Nanobody variants against a bacterial pentapeptide repeat protein

An arginine, hydrogen-bonded to the backbone of the nanobody's CDR3, was the most distinctive residue of this site on a bacterial pentapeptide repeat-containing protein. The site was mostly loops, with a helix contributing adjacent phenylalanines. All structures and binding effects were computed rather than measured.

Target sequence: MGLRKPKSIKHNGTSLADILEAHERFFSGKDGGVRADLTGADLSYADLSGANLSGTILRNANLEGTDLRKAKLPGADLSGANLRKADLRNTDMTEAMLPGADLTEAQASGVEFFRCDLSNVNFQRAHLRNVNLRLANVSGAKFSGADMGVAILRETDLTGADLSGVELSTALLPRGFTLPQAAKKSA

Starting nanobody: QVQLQESGGGLVQPGGSLRLSCAASGFTLSKSFMSWVRQAPGEGREWVSSILTDVGFTWYADSVKGRFTIARDNVKNTLYLLMDSLKSDDTAVYYCARMPRSSPDYDSWGQGTQVTVSS

The two are predicted to dock like this:
């Protein structure tokens, strides 16, 4: 199935391409600049690879199956967003807010989650290889079945995260972290 | 309640420097977009600079790029604008403003601080 192009997607009567152009103008201080508000938008299966989504409002947006590879989302608000099966490889989400977002089965290898709010995020069966989770809030997050190979978890408080079935032998763990009995290593 | 109070303005010669401060209360700076906006006499408001994150995601109007630096101190909950190489065109009242992460509109403004660059 082909990906939806921004110019063919509408949100509240305005094309996504026009919304993103106004967003770019906002970050350059140009006339007509408006920070993108995509609250509740249907962006499922969209082609947003490489997009500048810095500081966008994506609360409760549907991003299922969306291509976000190499996108920039620092400071974005993704609270409650549906990111099931999204392709997030090498996305920069520095300081983004994702409380309650659903990343079930997302392809998220190499994502920059530095200082994110990931509270109550569903990461079940997500591909999280080589992600940077330093200083992220993962309280209540569910990682069961996720691939977290070589994940960077230093300075990450893992108390309250569900690590059931997660292989952590290659991850960079917090100092003094003791694996719960349910989170098993494999050689 | 959100409150913003600017200080540090004054009279300065061309080529001089000033540091503006914006003390914030009622919210945590790191949870919002923070901006400096200025208004010269008889002109509309002109965006100057904004900061999104602590790790240095900042941006600037072309007219001030390379001369002004936006920064914040989350311990003091204070926003700064470091202004170097000031020009007469920089004369204005400078406001700090908040744009919440959840809204594309400014929802709070300070009272402003006057910067005068006299030749």

Numbering is sequential along each chain, without an antibody scheme. Each trial was built on the working design, the best so far, and compared with it.

Trial 1 swapped in Phe33→Leu and Asp54→Glu, and the nanobody ended up a far weaker predicted binder. Phe33 in CDR1 had rested against target Arg35 and Gly55. Asp54 in CDR2 had formed a salt bridge with target Arg115, while its backbone bonded to the like-charged Glu95. The variant could not be placed reliably, and neither substitution could be blamed alone.

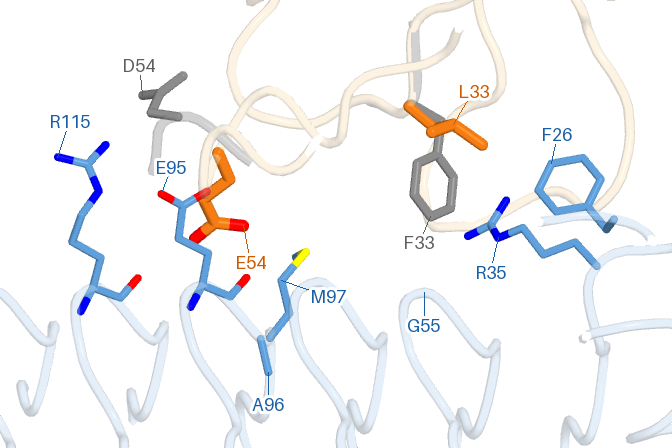
Phe33→Leu and Asp54→Glu on the earlier pose, with old side chains gray, new ones orange, and target residues including Arg35, Glu95 and Arg115 blue. Dashes in these pictures mark polar contacts in a single prediction; the text follows the consensus of the predictions, so the two can differ.

Trial 2 evaluated Phe57→Asp and Ser103→Glu, which badly hurt predicted binding. Phe57 in CDR2 had covered target Pro74, and the backbone of Ser103 in CDR3 had bonded to target Arg35. No trustworthy pose emerged, though a carboxylate would plausibly make a poor partner for a proline ring.

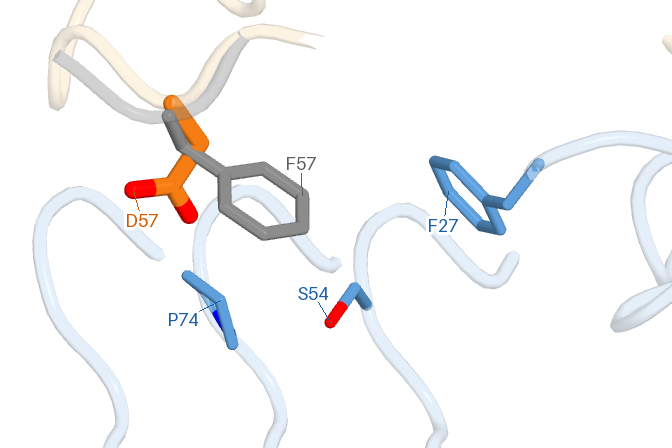
Phe57→Asp on the earlier pose, with target Phe27, Ser54 and Pro74.

The Phe33→Glu and Asp54→Gln substitutions of trial 3 sharply reduced modelled binding. The first put a charge where a ring had met target Arg35 and Gly55; the second removed the charge paired with target Arg115. Either could have mattered, and the new contacts were uncertain.

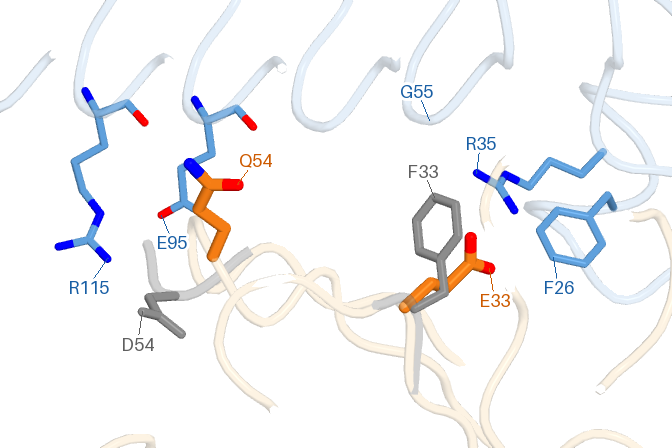
Phe33→Glu and Asp54→Gln on the earlier pose, with target Arg35, Glu95 and Arg115.

Carrying Leu52→Gln and Asp54→Tyr, the nanobody of trial 4 fell far below the working design in predicted binding. Leu52 in CDR2 had lain against target Pro74 and Gly75. Making it polar while giving up the Asp54 salt bridge may have cost too much, but there was no dependable pose to check.

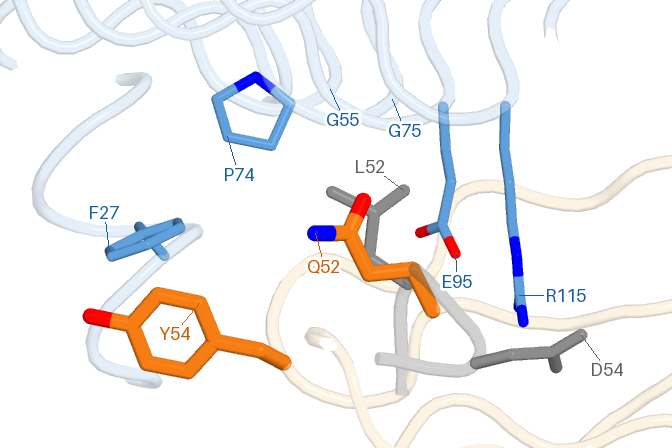
Leu52→Gln and Asp54→Tyr, with target Pro74, Gly75, Glu95 and Arg115.

Predicted binding after Arg101→Leu, in trial 5, was far worse. This CDR3 arginine had reached the backbone of target Glu95 and leaned on Met97, while its own backbone bonded to Arg35. The variant's placement was unresolved, but a leucine side chain cannot make the Glu95 hydrogen bond, a likely cause.

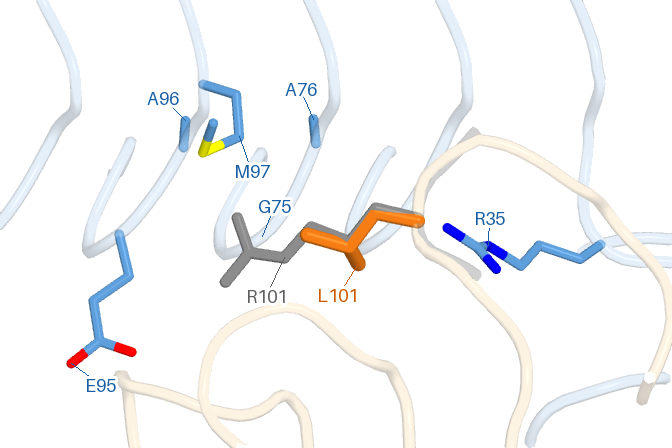
Arg101→Leu, with target Arg35, Glu95 and Met97.

Trial 6 assessed Pro104→Tyr; the variant was expected to bind much less strongly. Pro104 in CDR3 had nestled against target Arg35, Asp37 and Ile57. Tyrosine gave no credible pose, perhaps because it was too bulky or lacked proline's restraint on the loop.

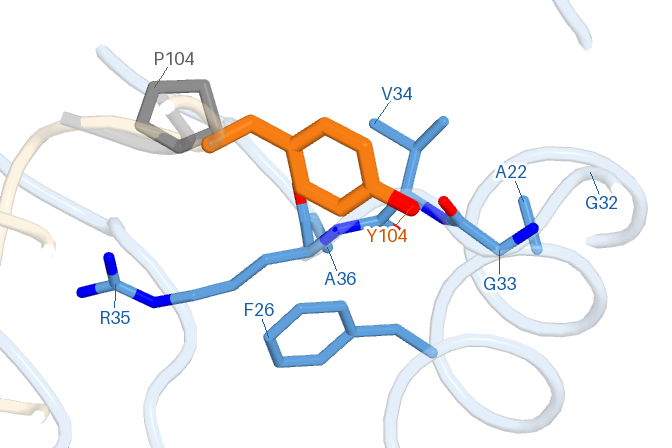
Pro104→Tyr on the earlier pose, with target Phe26, Val34 and Arg35.

With Arg101→Phe swapped in for trial 7, the nanobody became a far weaker predicted binder, with no settled pose. A ring might suit target Met97 but could not hydrogen-bond to the Glu95 backbone, so hydrophobic bulk seemed insufficient. The starting sequence remained the working design.

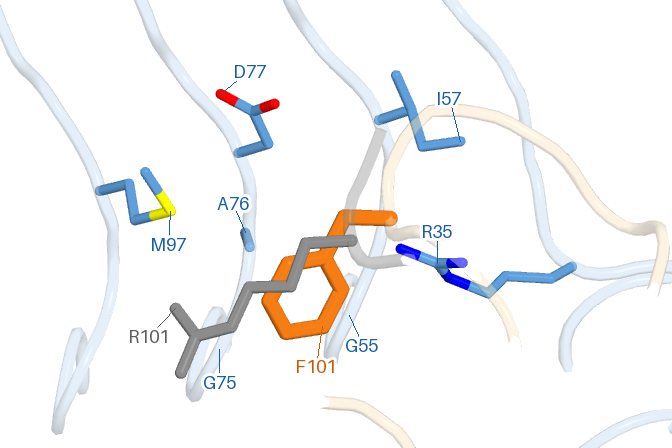
Arg101→Phe on the earlier pose, with target Arg35, Gly75 and Met97.

Trial 8 evaluated Trp59→Tyr, which helped predicted binding. The smaller ring in CDR2 kept its contact with target Phe27, and binder Leu52 gained contacts with target Phe27 and Ser54. The benefit may have come from this neighbouring repacking. Tyr59 was carried forward.

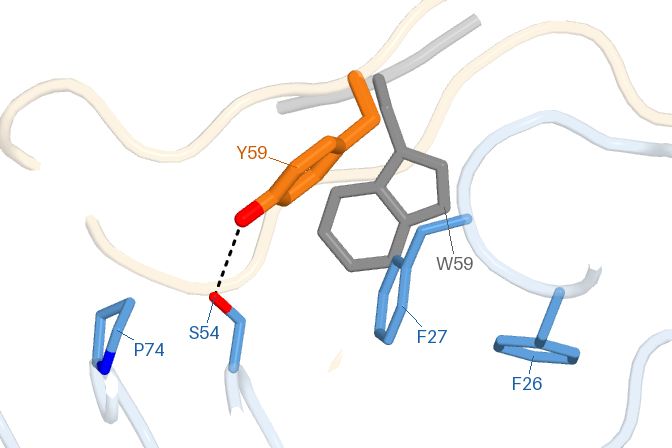
Trp59→Tyr, with target Phe26, Phe27 and Ser54.

The Met99→Gln substitution of trial 9 improved computed binding. In CDR3, methionine had pressed against target Phe26 and Arg35, whereas glutamine only grazed them. Binder Phe33 traded contact with target Gly75 for Phe27, Leu52 did the reverse, and binder Ser102 reached target Arg59. These shifts did not clearly explain the gain. Gln99 joined the working design.

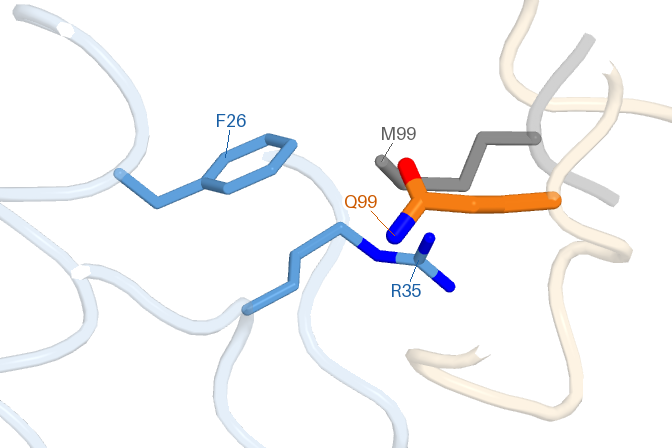
Met99→Gln, with target Phe26 and Arg35.

In trial 10, predicted binding after Arg101→Leu was far below that of the working design. The arginine had been lying against target Gly75 and Met97, still bonded to Arg35 and Glu95. Leucine again left the pose uncertain, suggesting that the need for a long polar side chain persisted.

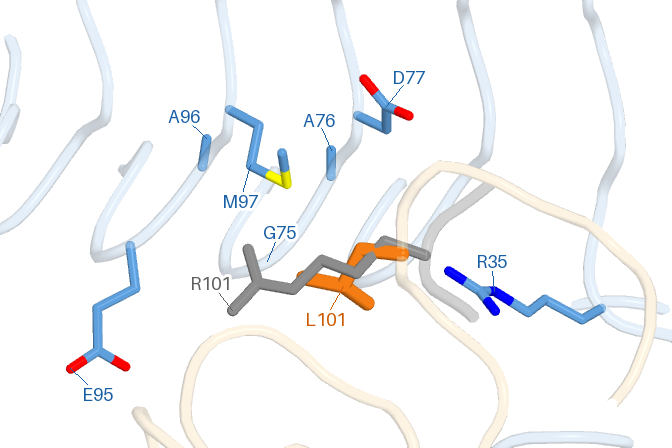
Arg101→Leu, with target Gly75, Glu95 and Met97.

Trial 11 tested Val55→Thr, and the variant was predicted to bind far less strongly. Val55 in CDR2 had only brushed target Thr94, Glu95, Phe114 and Arg115, yet exchanging a methyl for a hydroxyl left no reliable pose. Such light contacts did not explain so large a loss.

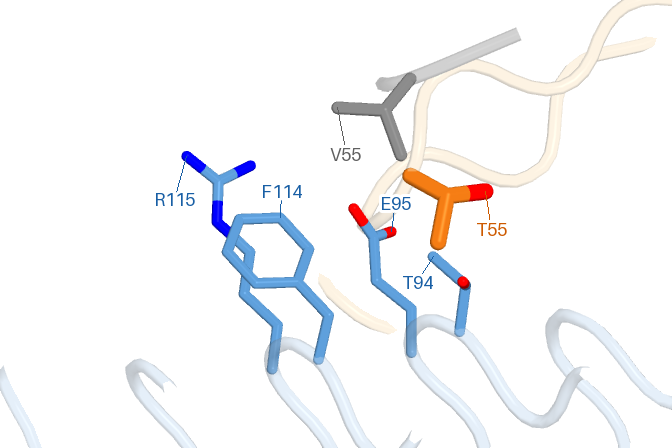
Val55→Thr on the earlier pose, with target Thr94, Glu95, Phe114 and Arg115.

Swapping in Leu52→Ile and Thr53→Ser in trial 12 gave a stronger predicted binder. Ile52 kept contact with target Ser54 and Pro74 but let go of Gly55 and Gly75. Thr53 had touched target Thr94 and Glu95; Ser53 stayed against Glu95 and hydrogen-bonded to it. Binder Phe57 and Pro104 gained target Thr94 and Val34 respectively, while framework Arg72 approached the target's like-charged Arg115. A hydroxyl suits a carboxylate, but neither substitution was tested alone. Both were kept.

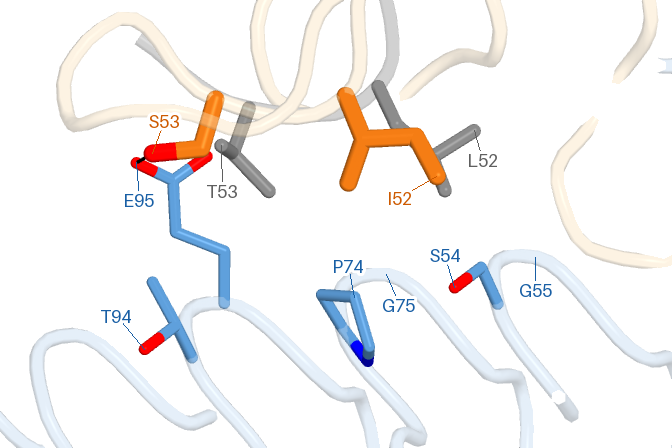
Leu52→Ile and Thr53→Ser, with target Ser54, Pro74 and Glu95.

Trial 13 evaluated Pro104→Val, which hurt modelled binding. Valine retained target Val34 and Arg35 but lost Asp37 and Ile57, and the backbone of binder Pro100 lost its hydrogen bond to Arg35. Proline, which stayed, probably both filled this spot and shaped the loop.

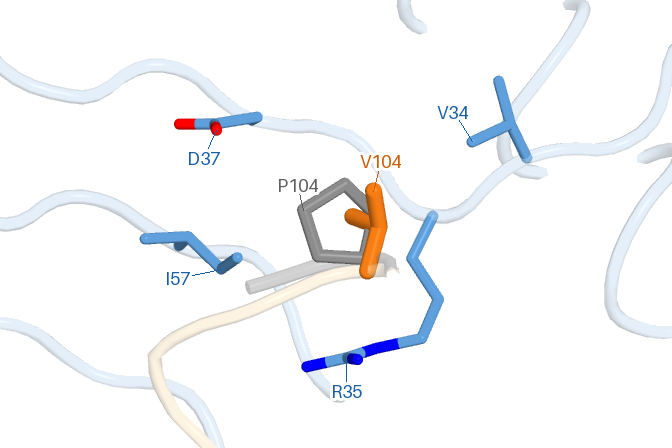
Pro104→Val, with target Val34, Arg35, Asp37 and Ile57.

The Pro104→Tyr substitution of trial 14 severely weakened predicted binding. Where proline had fitted against target Val34, Arg35, Asp37 and Ile57, tyrosine could not be convincingly placed. Its larger penalty than valine's was consistent with crowding on top of lost rigidity.

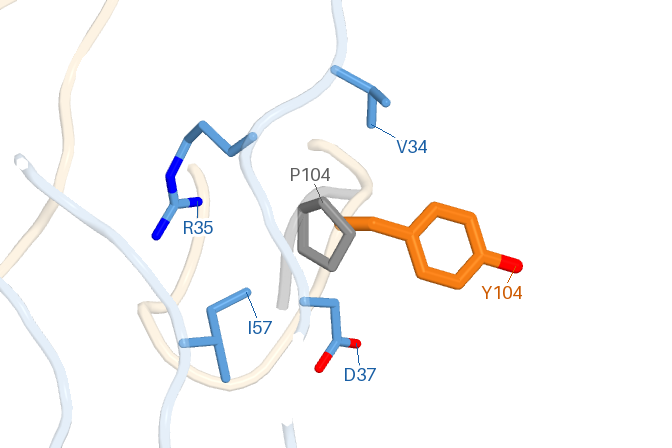
Pro104→Tyr on the earlier pose, with target Val34, Arg35, Asp37 and Ile57.

Carrying Phe33→Leu and Tyr59→Trp, the nanobody of trial 15 outperformed the working design in predicted binding. Leu33 preserved the contacts with target Phe26, Phe27 and Arg35. Trp59 stayed on target Phe27 and lay against Ser54, to which tyrosine had by then been hydrogen-bonded. Binder Gln99 settled onto target Phe26, while Ser102 left target Arg59. Both substitutions were kept, though their contributions could not be separated. Leu33 had fared badly alongside Glu54, and Tyr59 had earlier beaten tryptophan, so the surrounding sequence probably mattered.

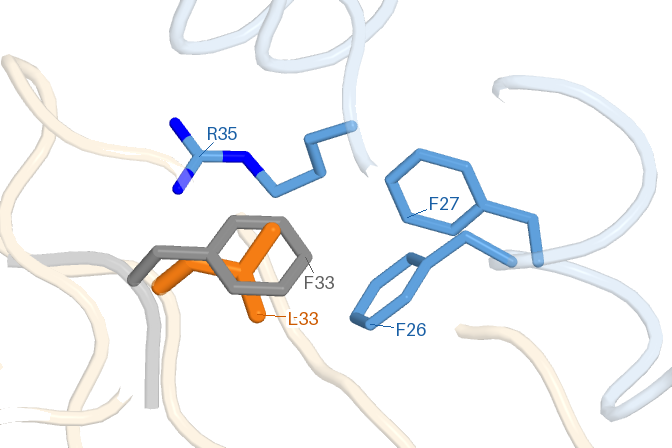
Phe33→Leu, with target Phe26, Phe27 and Arg35.

Computed binding after Arg101→Phe and Ser103→Glu, in trial 16, was far worse. Both original residues had bonded to target Arg35 through their backbones, and Arg101 also to the backbone of target Gly75 and Glu95. The new interface was unresolved, but Arg101→Phe had been damaging alone and might have sufficed here.

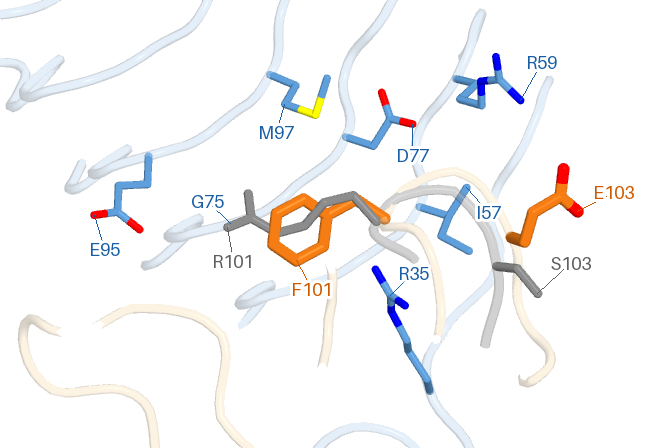
Arg101→Phe and Ser103→Glu, with target Arg35, Gly75, Glu95 and Met97.

Trial 17 assessed Ser53→Gly and Arg101→Leu; the variant was expected to bind far less strongly. It lacked both side chains that had hydrogen-bonded to target Glu95 and had no dependable pose. Given leucine's earlier results, the cost of glycine remained unknown.

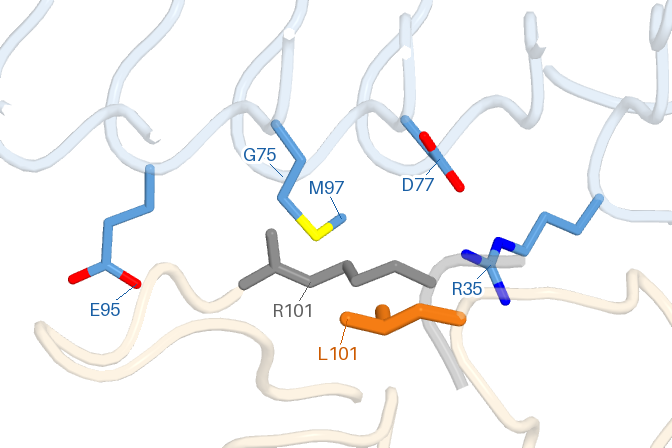
Arg101→Leu, with target Arg35, Gly75, Glu95 and Met97.

The best design overall came from trial 15 and was predicted to bind far better than the start, with a confidently modelled interface. It carried Phe33→Leu, Leu52→Ile, Thr53→Ser and Met99→Gln, with position 59 back at tryptophan.

Final nanobody: QVQLQESGGGLVQPGGSLRLSCAASGFTLSKSLMSWVRQAPGEGREWVSSIISDVGFTWYADSVKGRFTIARDNVKNTLYLLMDSLKSDDTAVYYCARQPRSSPDYDSWGQGTQVTVSS

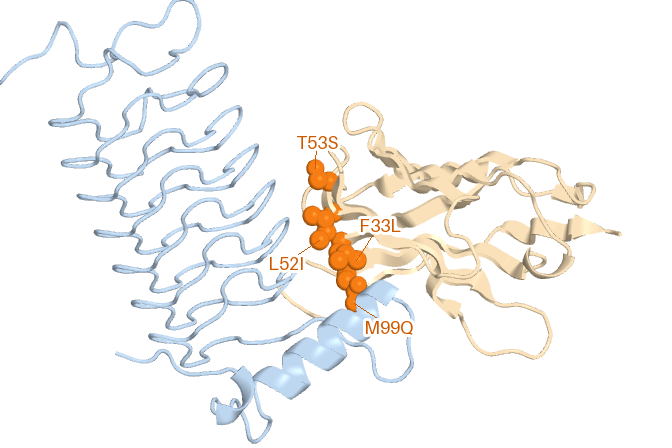
The final complex, with the target pale blue, the binder pale orange and side chains differing from the start as orange spheres.

The predictions favored a CDR3 that offered target Arg35 its backbone at positions 100, 101 and 103. The clearest side-chain preferences were binder Arg101, long and polar enough to bond to the backbone of target Gly75 and Glu95, and compact, rigid Pro104 against target Asp37 and Ile57.

Elsewhere they favored nonpolar packing: leucine at binder position 33 and aromatic rings at 47 and 59 against the target's helix, isoleucine at 52 and phenylalanine at 57 on target Pro74, and valine at 55 beside target Phe114. Glutamine was preferred to methionine at 99. Binder Ser53 and Arg72 paired with target Glu95, and Asp54 with target Arg115, although positions 47 and 72 were never varied. The substitutions to avoid were hydrophobic replacements for Arg101, valine or tyrosine at 104, and threonine at 55. Acids at 33, 57 or 103, glutamine at 52, glycine at 53 and replacements for Asp54 also fared badly, but were only tried in pairs.